# Substitutions in an antibody Fv modelled against a Flavobacteriales endonuclease

Target, an endonuclease from Flavobacteriales (residues given without a prefix): MATVYIIYSDSIDTFYIGSCISFEARIMEHNLCKYPHAFTRRAKDWKPFLKIDNLDLCLARKIERHLKNMKSRKYLQNLKKYPEISQRLIARYQAEVFR

Starting Fv (heavy chain H: and light chain L:, each numbered sequentially): VH: EVQLVQSGAEVKKPGSSVKVSCKASGGTFRDDYISWVRQAPGQGLEWMGVIDPYFGFANYAQKFQGRVTITADESTSTAYMELSSLRSEDTAVYYCARTSPDTPPFDYWGQGTLVTVSS VL: NFMLTQPHSVSESPGKTVTISCTRSSGSIGDNDVQWYQQRPGSAPTTVIYEYSNRPSGVPDRFSGSIDSSSNSASLTISGLKTEDEADYYCQSADDVGSDNVFGGGTKLTVL

Computed backbone of the complex, before any changes:
Amino acid sequence: MATVYIIYSDSIDTFYIGSCISFEARIMEHNLCKYPHAFTRRAKDWKPFLKIDNLDLCLARKIERHLKNMKSRKYLQNLKKYPEISQRLIARYQAEVFR
Amino acid sequence: EVQLVQSGAEVKKPGSSVKVSCKASGGTFRDDYISWVRQAPGQGLEWMGVIDPYFGFANYAQKFQGRVTITADESTSTAYMELSSLRSEDTAVYYCARTSPDTPPFDYWGQGTLVTVSS
Amino acid sequence: NFMLTQPHSVSESPGKTVTISCTRSSGSIGDNDVQWYQQRPGSAPTTVIYEYSNRPSGVPDRFSGSIDSSSNSASLTISGLKTEDEADYYCQSADDVGSDNVFGGGTKLTVL
């Protein structure tokens, strides 16, 4: 099962969006996803903002890309504030995967 | 098979507003992101913003924040871009373009809409 | 908050190879995907490369993409140039959150 996560740094006022399979695999998948490790080196104060757990890998990648395509701080804040949005997002792409 | 068909060319005066439409067919409108990208004569491409029609959420480029409004109507599979307080430098071809999580960004483009701002 | 810089124009003869560069001003070129678009006169852009080096269906394998971390740039390479390749070419990238989608300034390719 995979997780989509959002972390935030106060020092650079920046979000980072990523996905991982497990804690030990997180670093390996982080390094294999091409983007995350170089970007997150910009700060040392990354803290959890939101996690969406228990996803299959394909679904996690679709959700990660969705969040990156929108690029909206407001959307990420709403996603945290309203859990029903993440549930609808999962349902949206889960149906597409099985078609 | 996805097609994006835009409304026709417009001539506008400075200070007015323009609203360009982008009708999608041949795909699933609610599963896509619709971006607006403009191109002034002889110039490059400039991204203006994006909407997710499923949630109705839009995000705008910093340059256009406060002047642009992007909306969508699922019942007609149509996205709209409205640009207010028009200036002569807003004369451009305005494109809509589609993105989805499963496809390359901006994989389908509308034919473009020329907006001319002149006094 | 970054720029993508391309040469204004390049030219080369049919059958030859041309490379168009796309240099990122800040942040790493390798952190976020780079796309390449072809725009013929009077037409909307079309994708020729996505995610650095992938070709959409229907794009000939003589189009290829690469990146170079040391120069912080992406490149579009067109081998076996044909007259139909004469067009404007744009690179595109974006950061994940809080930035615009950024296009390069464009490169006019002339096939002589």

All structures and outcomes were computed, with each verdict resting on a predicted interface and not on a laboratory measurement.

## 1. L:p.Gly98Asp

L:p.Gly98Asp was predicted to be beneficial, and this mutant replaced the starting Fv as the template, the best design so far on which further changes were made. In CDR-L3, the aspartate kept the glycine's backbone hydrogen bond to target Lys71 and added packing and a salt bridge with Arg73. Pairing with this basic side chain probably accounted for the gain.

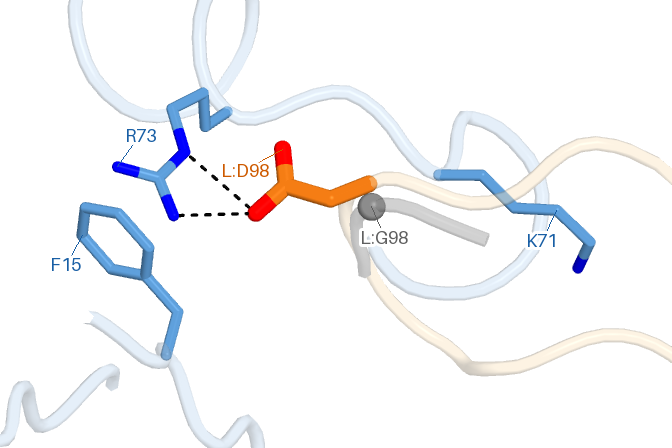
L:p.Gly98Asp with Phe15, Lys71 and Arg73; the old side chain is gray, the new one orange and the target residues blue. Each close-up shows one of several predicted models, with close polar atoms joined by dashes; only those that persist from model to model count as bonds in the text.

## 2. H:p.Asn59Leu

With H:p.Asn59Leu, predicted affinity decreased sharply. The CDR-H2 asparagine had hydrogen-bonded to the Met70 backbone and rested against Ser72, whereas the mutant could not be placed reliably on the target. Leucine is similar in size but lacks the amide, suggesting that the polar contact mattered.

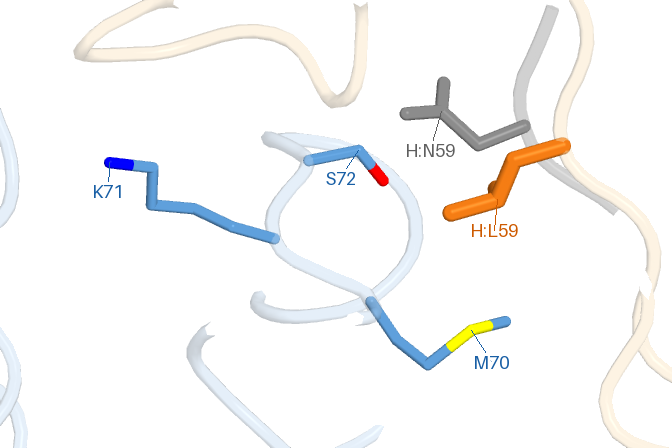
H:p.Asn59Leu with target Met70, Lys71 and Ser72.

## 3. H:p.Asn59Trp

H:p.Asn59Trp ranked far lower than the template. Again, no dependable binding geometry emerged. A bulky indole presumably could not reproduce the amide's bond to the Met70 backbone or its fit beside Ser72.

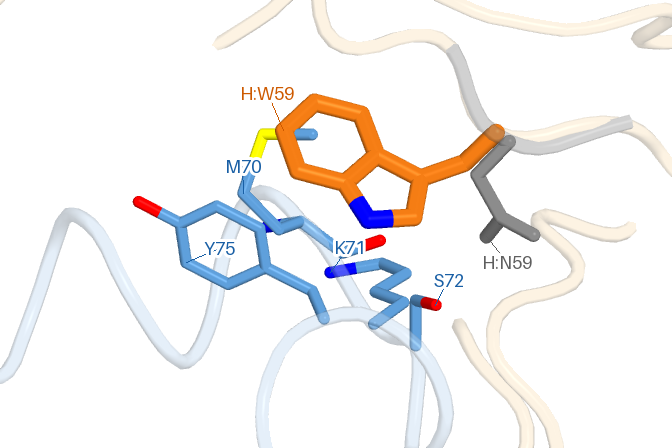
H:p.Asn59Trp laid onto the template's pose, with target Met70, Lys71, Ser72 and Tyr75.

## 4. H:p.Phe57Lys + H:p.Pro101Gly

The pair H:p.Phe57Lys + H:p.Pro101Gly was predicted to be strongly deleterious. In the template, H:Phe57 in CDR-H2 lay against Met70 and Tyr75, and H:Pro101 in CDR-H3 against Tyr93. The mutant's placement was uncertain. A charge at a nonpolar contact or a more flexible loop could have been responsible, but the two changes were not separated.

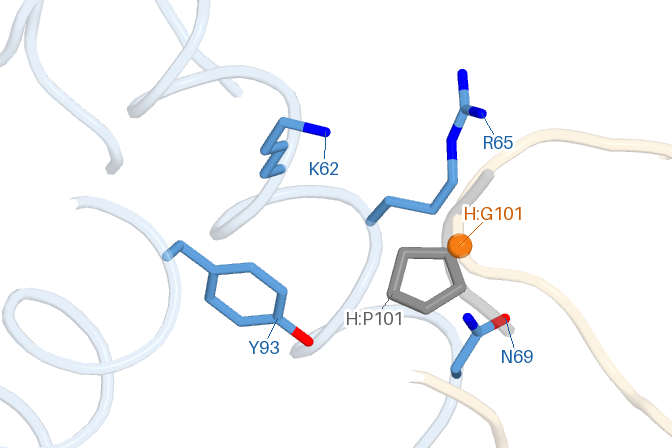
H:p.Pro101Gly with target Lys62, Arg65, Asn69 and Tyr93.

## 5. H:p.Asp52Ser

H:p.Asp52Ser decreased predicted affinity. Serine preserved this CDR-H2 position's contact with Met70 but gave up the salt bridge to Arg92, and the backbone hydrogen bond between H:Arg30 and Arg92 also disappeared. H:Asp31 paired with Arg92 instead, apparently without making up for the lost charge.

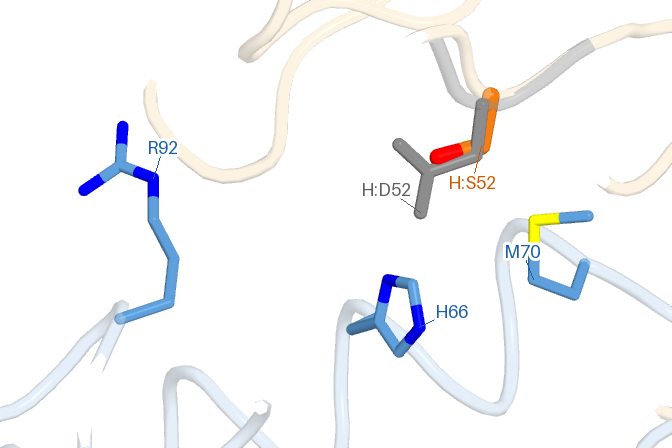
H:p.Asp52Ser with target His66, Met70 and Arg92.

## 6. L:p.Ser99Ile

The L:p.Ser99Ile mutant ranked much lower. The CDR-L3 serine had only grazed Lys71, and the mutant yielded no trustworthy complex, so contacts did not explain the size of the loss. The loop's shape may have depended on serine.

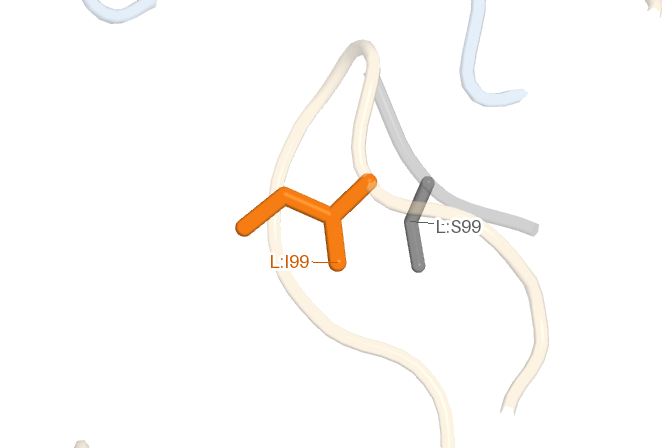
L:p.Ser99Ile, with no target residue near enough to be drawn.

## 7. H:p.Thr99Arg

H:p.Thr99Arg was predicted to be deleterious. The arginine in CDR-H3 packed against Asn69, which threonine had scarcely reached. Among other shifts, however, L:Asp31 lost its salt bridge to Arg42, and CDR-L3 lost packing against Lys68 and Lys71. A long, positive side chain may have unsettled the fit to this basic surface.

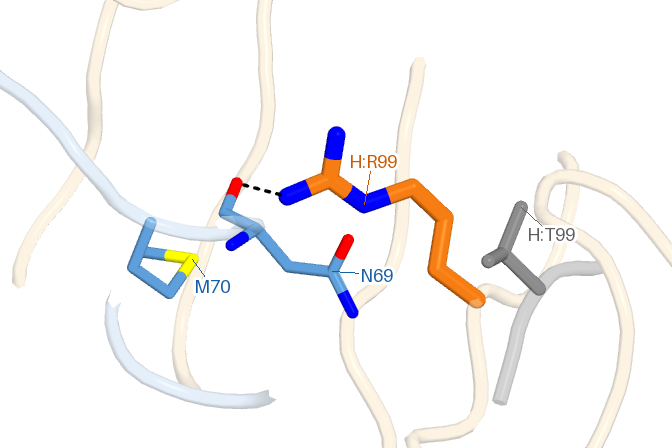
H:p.Thr99Arg with target Asn69 and Met70.

## 8. H:p.Asp52Leu + H:p.Phe55Trp

Combining H:p.Asp52Leu + H:p.Phe55Trp in CDR-H2 greatly decreased predicted affinity. H:Asp52 had paired with Arg92, and H:Phe55 had contacted His66, Ile85, Arg88 and Leu89; the new contacts could not be assigned with confidence. Removing the acid was a plausible cause, given mutant 5, although the larger ring could also have contributed.

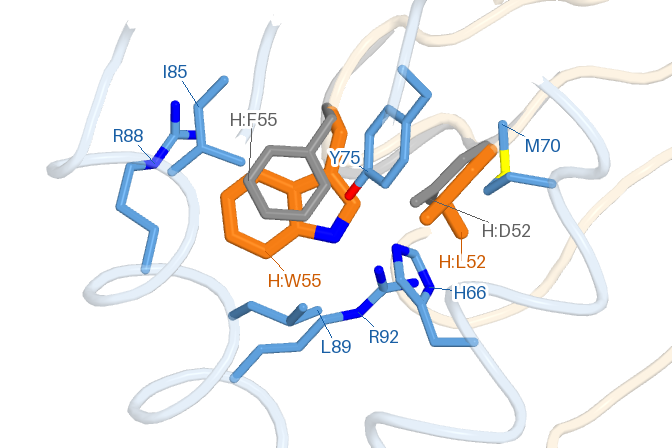
H:p.Asp52Leu + H:p.Phe55Trp laid onto the template's pose, with target His66, Met70, Tyr75, Ile85, Arg88, Leu89 and Arg92.

## 9. L:p.Asp95Ala

L:p.Asp95Ala ranked lower than the template. Both residues made only marginal contact with Lys71 from CDR-L3, but in the mutant L:Asn101 no longer packed against that lysine. The aspartate may therefore have acted indirectly, by supporting the loop.

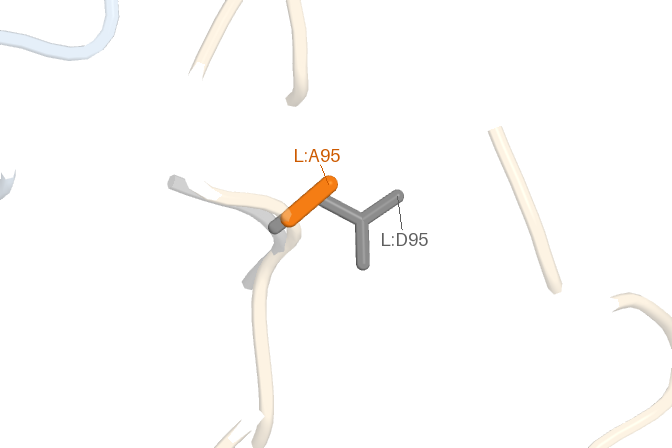
L:p.Asp95Ala, with no target residue close enough to appear.

## 10. L:p.Asp96Gly

For L:p.Asp96Gly, the predicted effect was strongly deleterious. This CDR-L3 aspartate had packed against Lys68 and formed a salt bridge with it, whereas glycine merely brushed Phe39 and Lys71. The bridge from L:Asp31 to Arg42 was lost too. Reduced charge pairing, perhaps with a looser loop, was the likely cause.

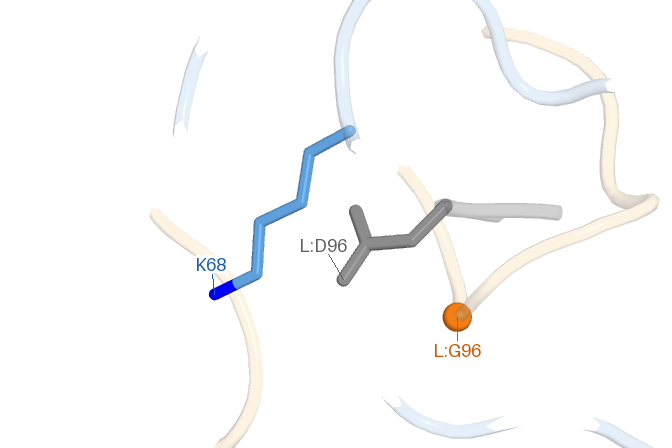
L:p.Asp96Gly with target Lys68.

## 11. H:p.Tyr33Asn + L:p.Asp96Trp

The double mutant H:p.Tyr33Asn + L:p.Asp96Trp ranked far lower. In CDR-H1, tyrosine had hydrogen-bonded to His66 and Tyr93 and packed against His66, Asn69 and Met70; the shorter asparagine hardly reached the target. The CDR-L3 tryptophan contacted Tyr16 and Lys68 but could not form the salt bridge to Lys68. Either loss, or both, could have driven the result.

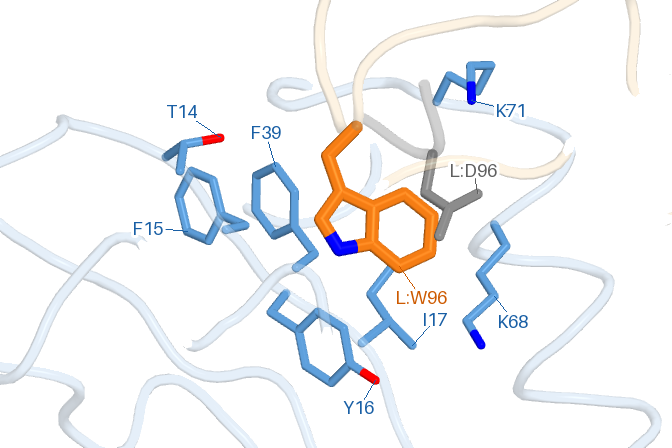
L:p.Asp96Trp with target residues including Tyr16, Phe39, Lys68 and Lys71.

## 12. L:p.Ser28Glu + L:p.Asp31Met

With L:p.Ser28Glu + L:p.Asp31Met in CDR-L1, predicted affinity decreased. Glutamate formed a salt bridge to Arg41, which serine had only skimmed. Methionine kept the contact with Phe39 and added His37 and Ala38, but forfeited the aspartate's bridges to Arg41 and Arg42. The new contacts seemed not to repay that loss, although neither change was tested alone.

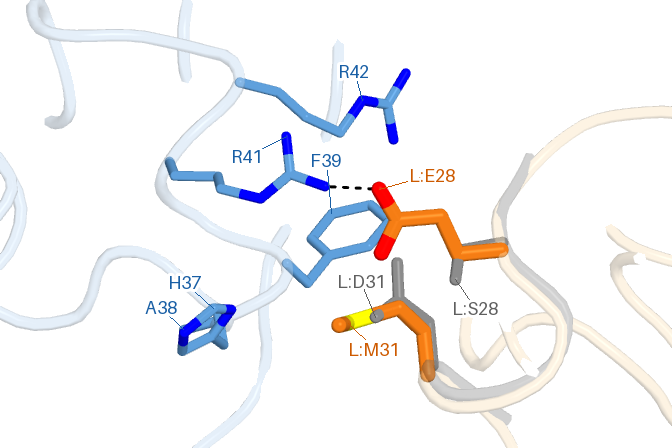
L:p.Ser28Glu + L:p.Asp31Met with target His37, Ala38, Phe39, Arg41 and Arg42.

## 13. L:p.Ser99Gly

L:p.Ser99Gly was predicted to be deleterious. Glycine, like serine, touched Lys71 only lightly, but nearby contacts shifted: L:Ala94 lost its packing against Lys71, and L:Asp96 against Lys68. Since both a larger and a smaller residue ranked lower, serine probably helped to shape CDR-L3.

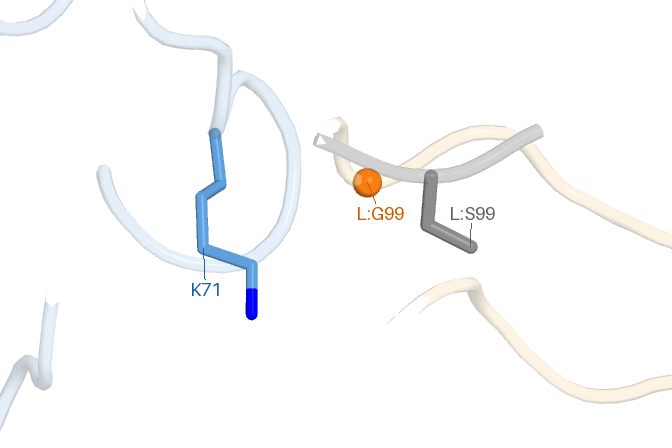
L:p.Ser99Gly with target Lys71.

## 14. H:p.Phe57Ile

The CDR-H2 change H:p.Phe57Ile ranked lower. Isoleucine met the same partners as phenylalanine, Met70 and Tyr75, so the contacts offered no clear explanation. A flat aromatic ring may have covered them better than a branched chain.

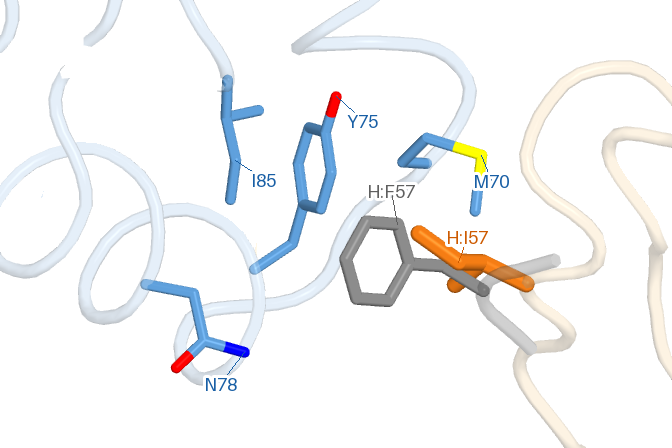
H:p.Phe57Ile with target Met70, Tyr75, Asn78 and Ile85.

## 15. H:p.Asp31Thr

H:p.Asp31Thr was predicted to be neutral and was not carried forward. The CDR-H1 aspartate had made only slight contact with Arg92, while threonine packed against Tyr93 and Glu96 and hydrogen-bonded to the latter. These added contacts brought no evident advantage.

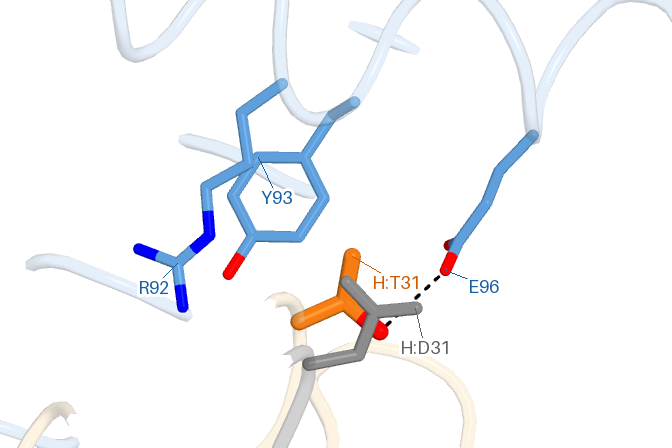
H:p.Asp31Thr with target Arg92, Tyr93 and Glu96.

## 16. H:p.Tyr33Leu

H:p.Tyr33Leu increased predicted affinity and joined L:p.Gly98Asp in the template. Leucine kept the CDR-H1 packing against Asn69 and Met70 while giving up the hydrogen bonds to His66 and Tyr93. H:Asp31 gained a salt bridge and a backbone hydrogen bond to Arg92, and H:Val50 reached Met70, although H:Tyr54 and H:Phe55 lost some packing. Nonpolar fit around Met70 appeared to matter more than the tyrosine hydroxyl.

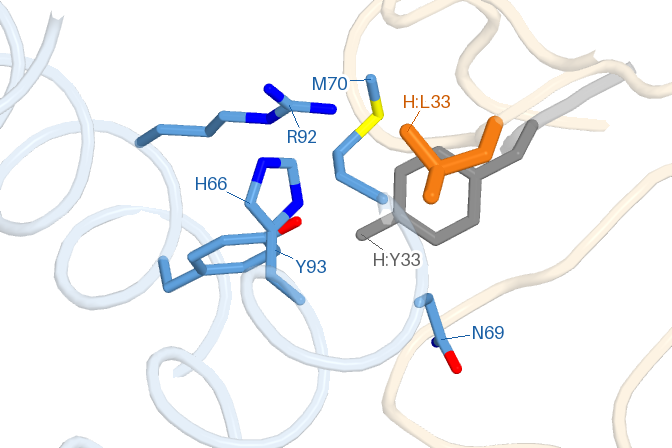
H:p.Tyr33Leu with target His66, Asn69, Met70, Arg92 and Tyr93.

## 17. H:p.Phe55Asp + L:p.Ala94Gly

H:p.Phe55Asp + L:p.Ala94Gly ranked higher, and both changes entered the template. In CDR-H2, aspartate gave up the ring's packing against Ile85, Arg88 and Leu89 and only grazed Tyr75. In CDR-L3, glycine replaced alanine's packing against Lys71 with a backbone hydrogen bond.

Elsewhere, H:Tyr54 regained Arg92 and H:Phe57 gained contacts with Met70 and Ser72, while H:Asp52 lost hydrogen bonds to His66 and Tyr75. An acid may have suited the basic surroundings, or glycine may have let the loop settle more closely, but neither could be credited alone.

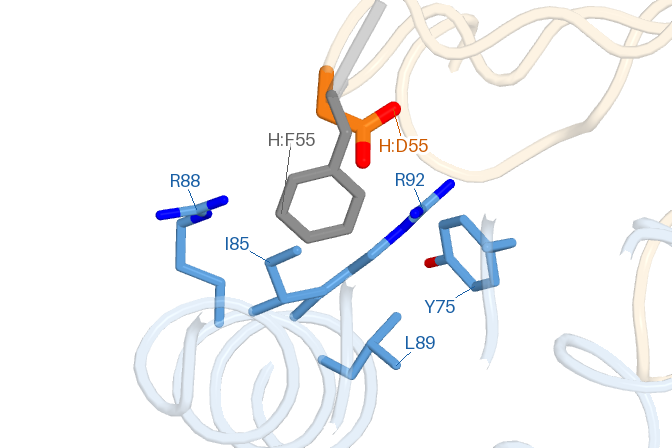
H:p.Phe55Asp with target Tyr75, Ile85, Arg88, Leu89 and Arg92.

## 18. L:p.Asp33Asn + L:p.Asp98Ser

After L:p.Asp33Asn + L:p.Asp98Ser, predicted affinity decreased steeply. Neither residue at L:33, in CDR-L1, contacted the target consistently. Serine at L:98 lost the salt bridge and packing with Arg73 and the backbone bond to Lys71, and L:Asp96 lost its bridge to Lys68. This agreed with mutant 1, although removing the charge at L:33 may also have mattered.

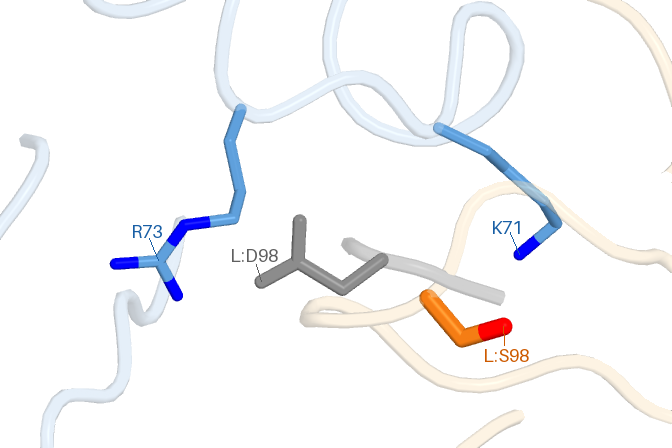
L:p.Asp98Ser with target Lys71 and Arg73.

## Final design and target preferences

Mutant 17 was the best overall, carrying H:p.Tyr33Leu + H:p.Phe55Asp + L:p.Ala94Gly + L:p.Gly98Asp. It ranked far higher than the starting Fv, and its interface was predicted with confidence.

Final sequence: VH: EVQLVQSGAEVKKPGSSVKVSCKASGGTFRDDLISWVRQAPGQGLEWMGVIDPYDGFANYAQKFQGRVTITADESTSTAYMELSSLRSEDTAVYYCARTSPDTPPFDYWGQGTLVTVSS VL: NFMLTQPHSVSESPGKTVTISCTRSSGSIGDNDVQWYQQRPGSAPTTVIYEYSNRPSGVPDRFSGSIDSSSNSASLTISGLKTEDEADYYCQSGDDVDSDNVFGGGTKLTVL

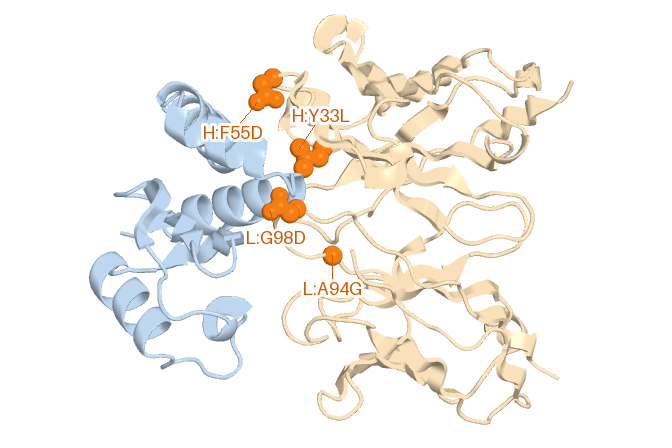
The final complex, with the target pale blue, the binder pale orange and the side chains that differ from the start as orange spheres.

The predictions favored acidic side chains facing the target's basic, mostly helical surface. Single changes supported L:Asp98 at Arg73, L:Asp96 at Lys68 and H:Asp52 at Arg92, and a double mutant suggested the same for L:Asp31 at Arg41. The salt bridges from H:Asp102 to Lys62 and L:Glu51 to Arg65 were present but untested, as was the packing of L:Val97 against Phe15, Ile17 and Leu76.

Around Met70, the models preferred leucine at H:33, an aromatic ring at H:57 and an asparagine at H:59 that could bond to the target backbone. Around Lys71, they favored backbone hydrogen bonds from CDR-L3, with L:Asp95 and L:Ser99 retained. H:Asp55 and L:Gly94 were supported only as a pair.

The predictions argued against removing the paired acids, placing hydrophobic residues at H:59, putting arginine at H:99, or replacing CDR-L3 residues merely because they made little contact with the target.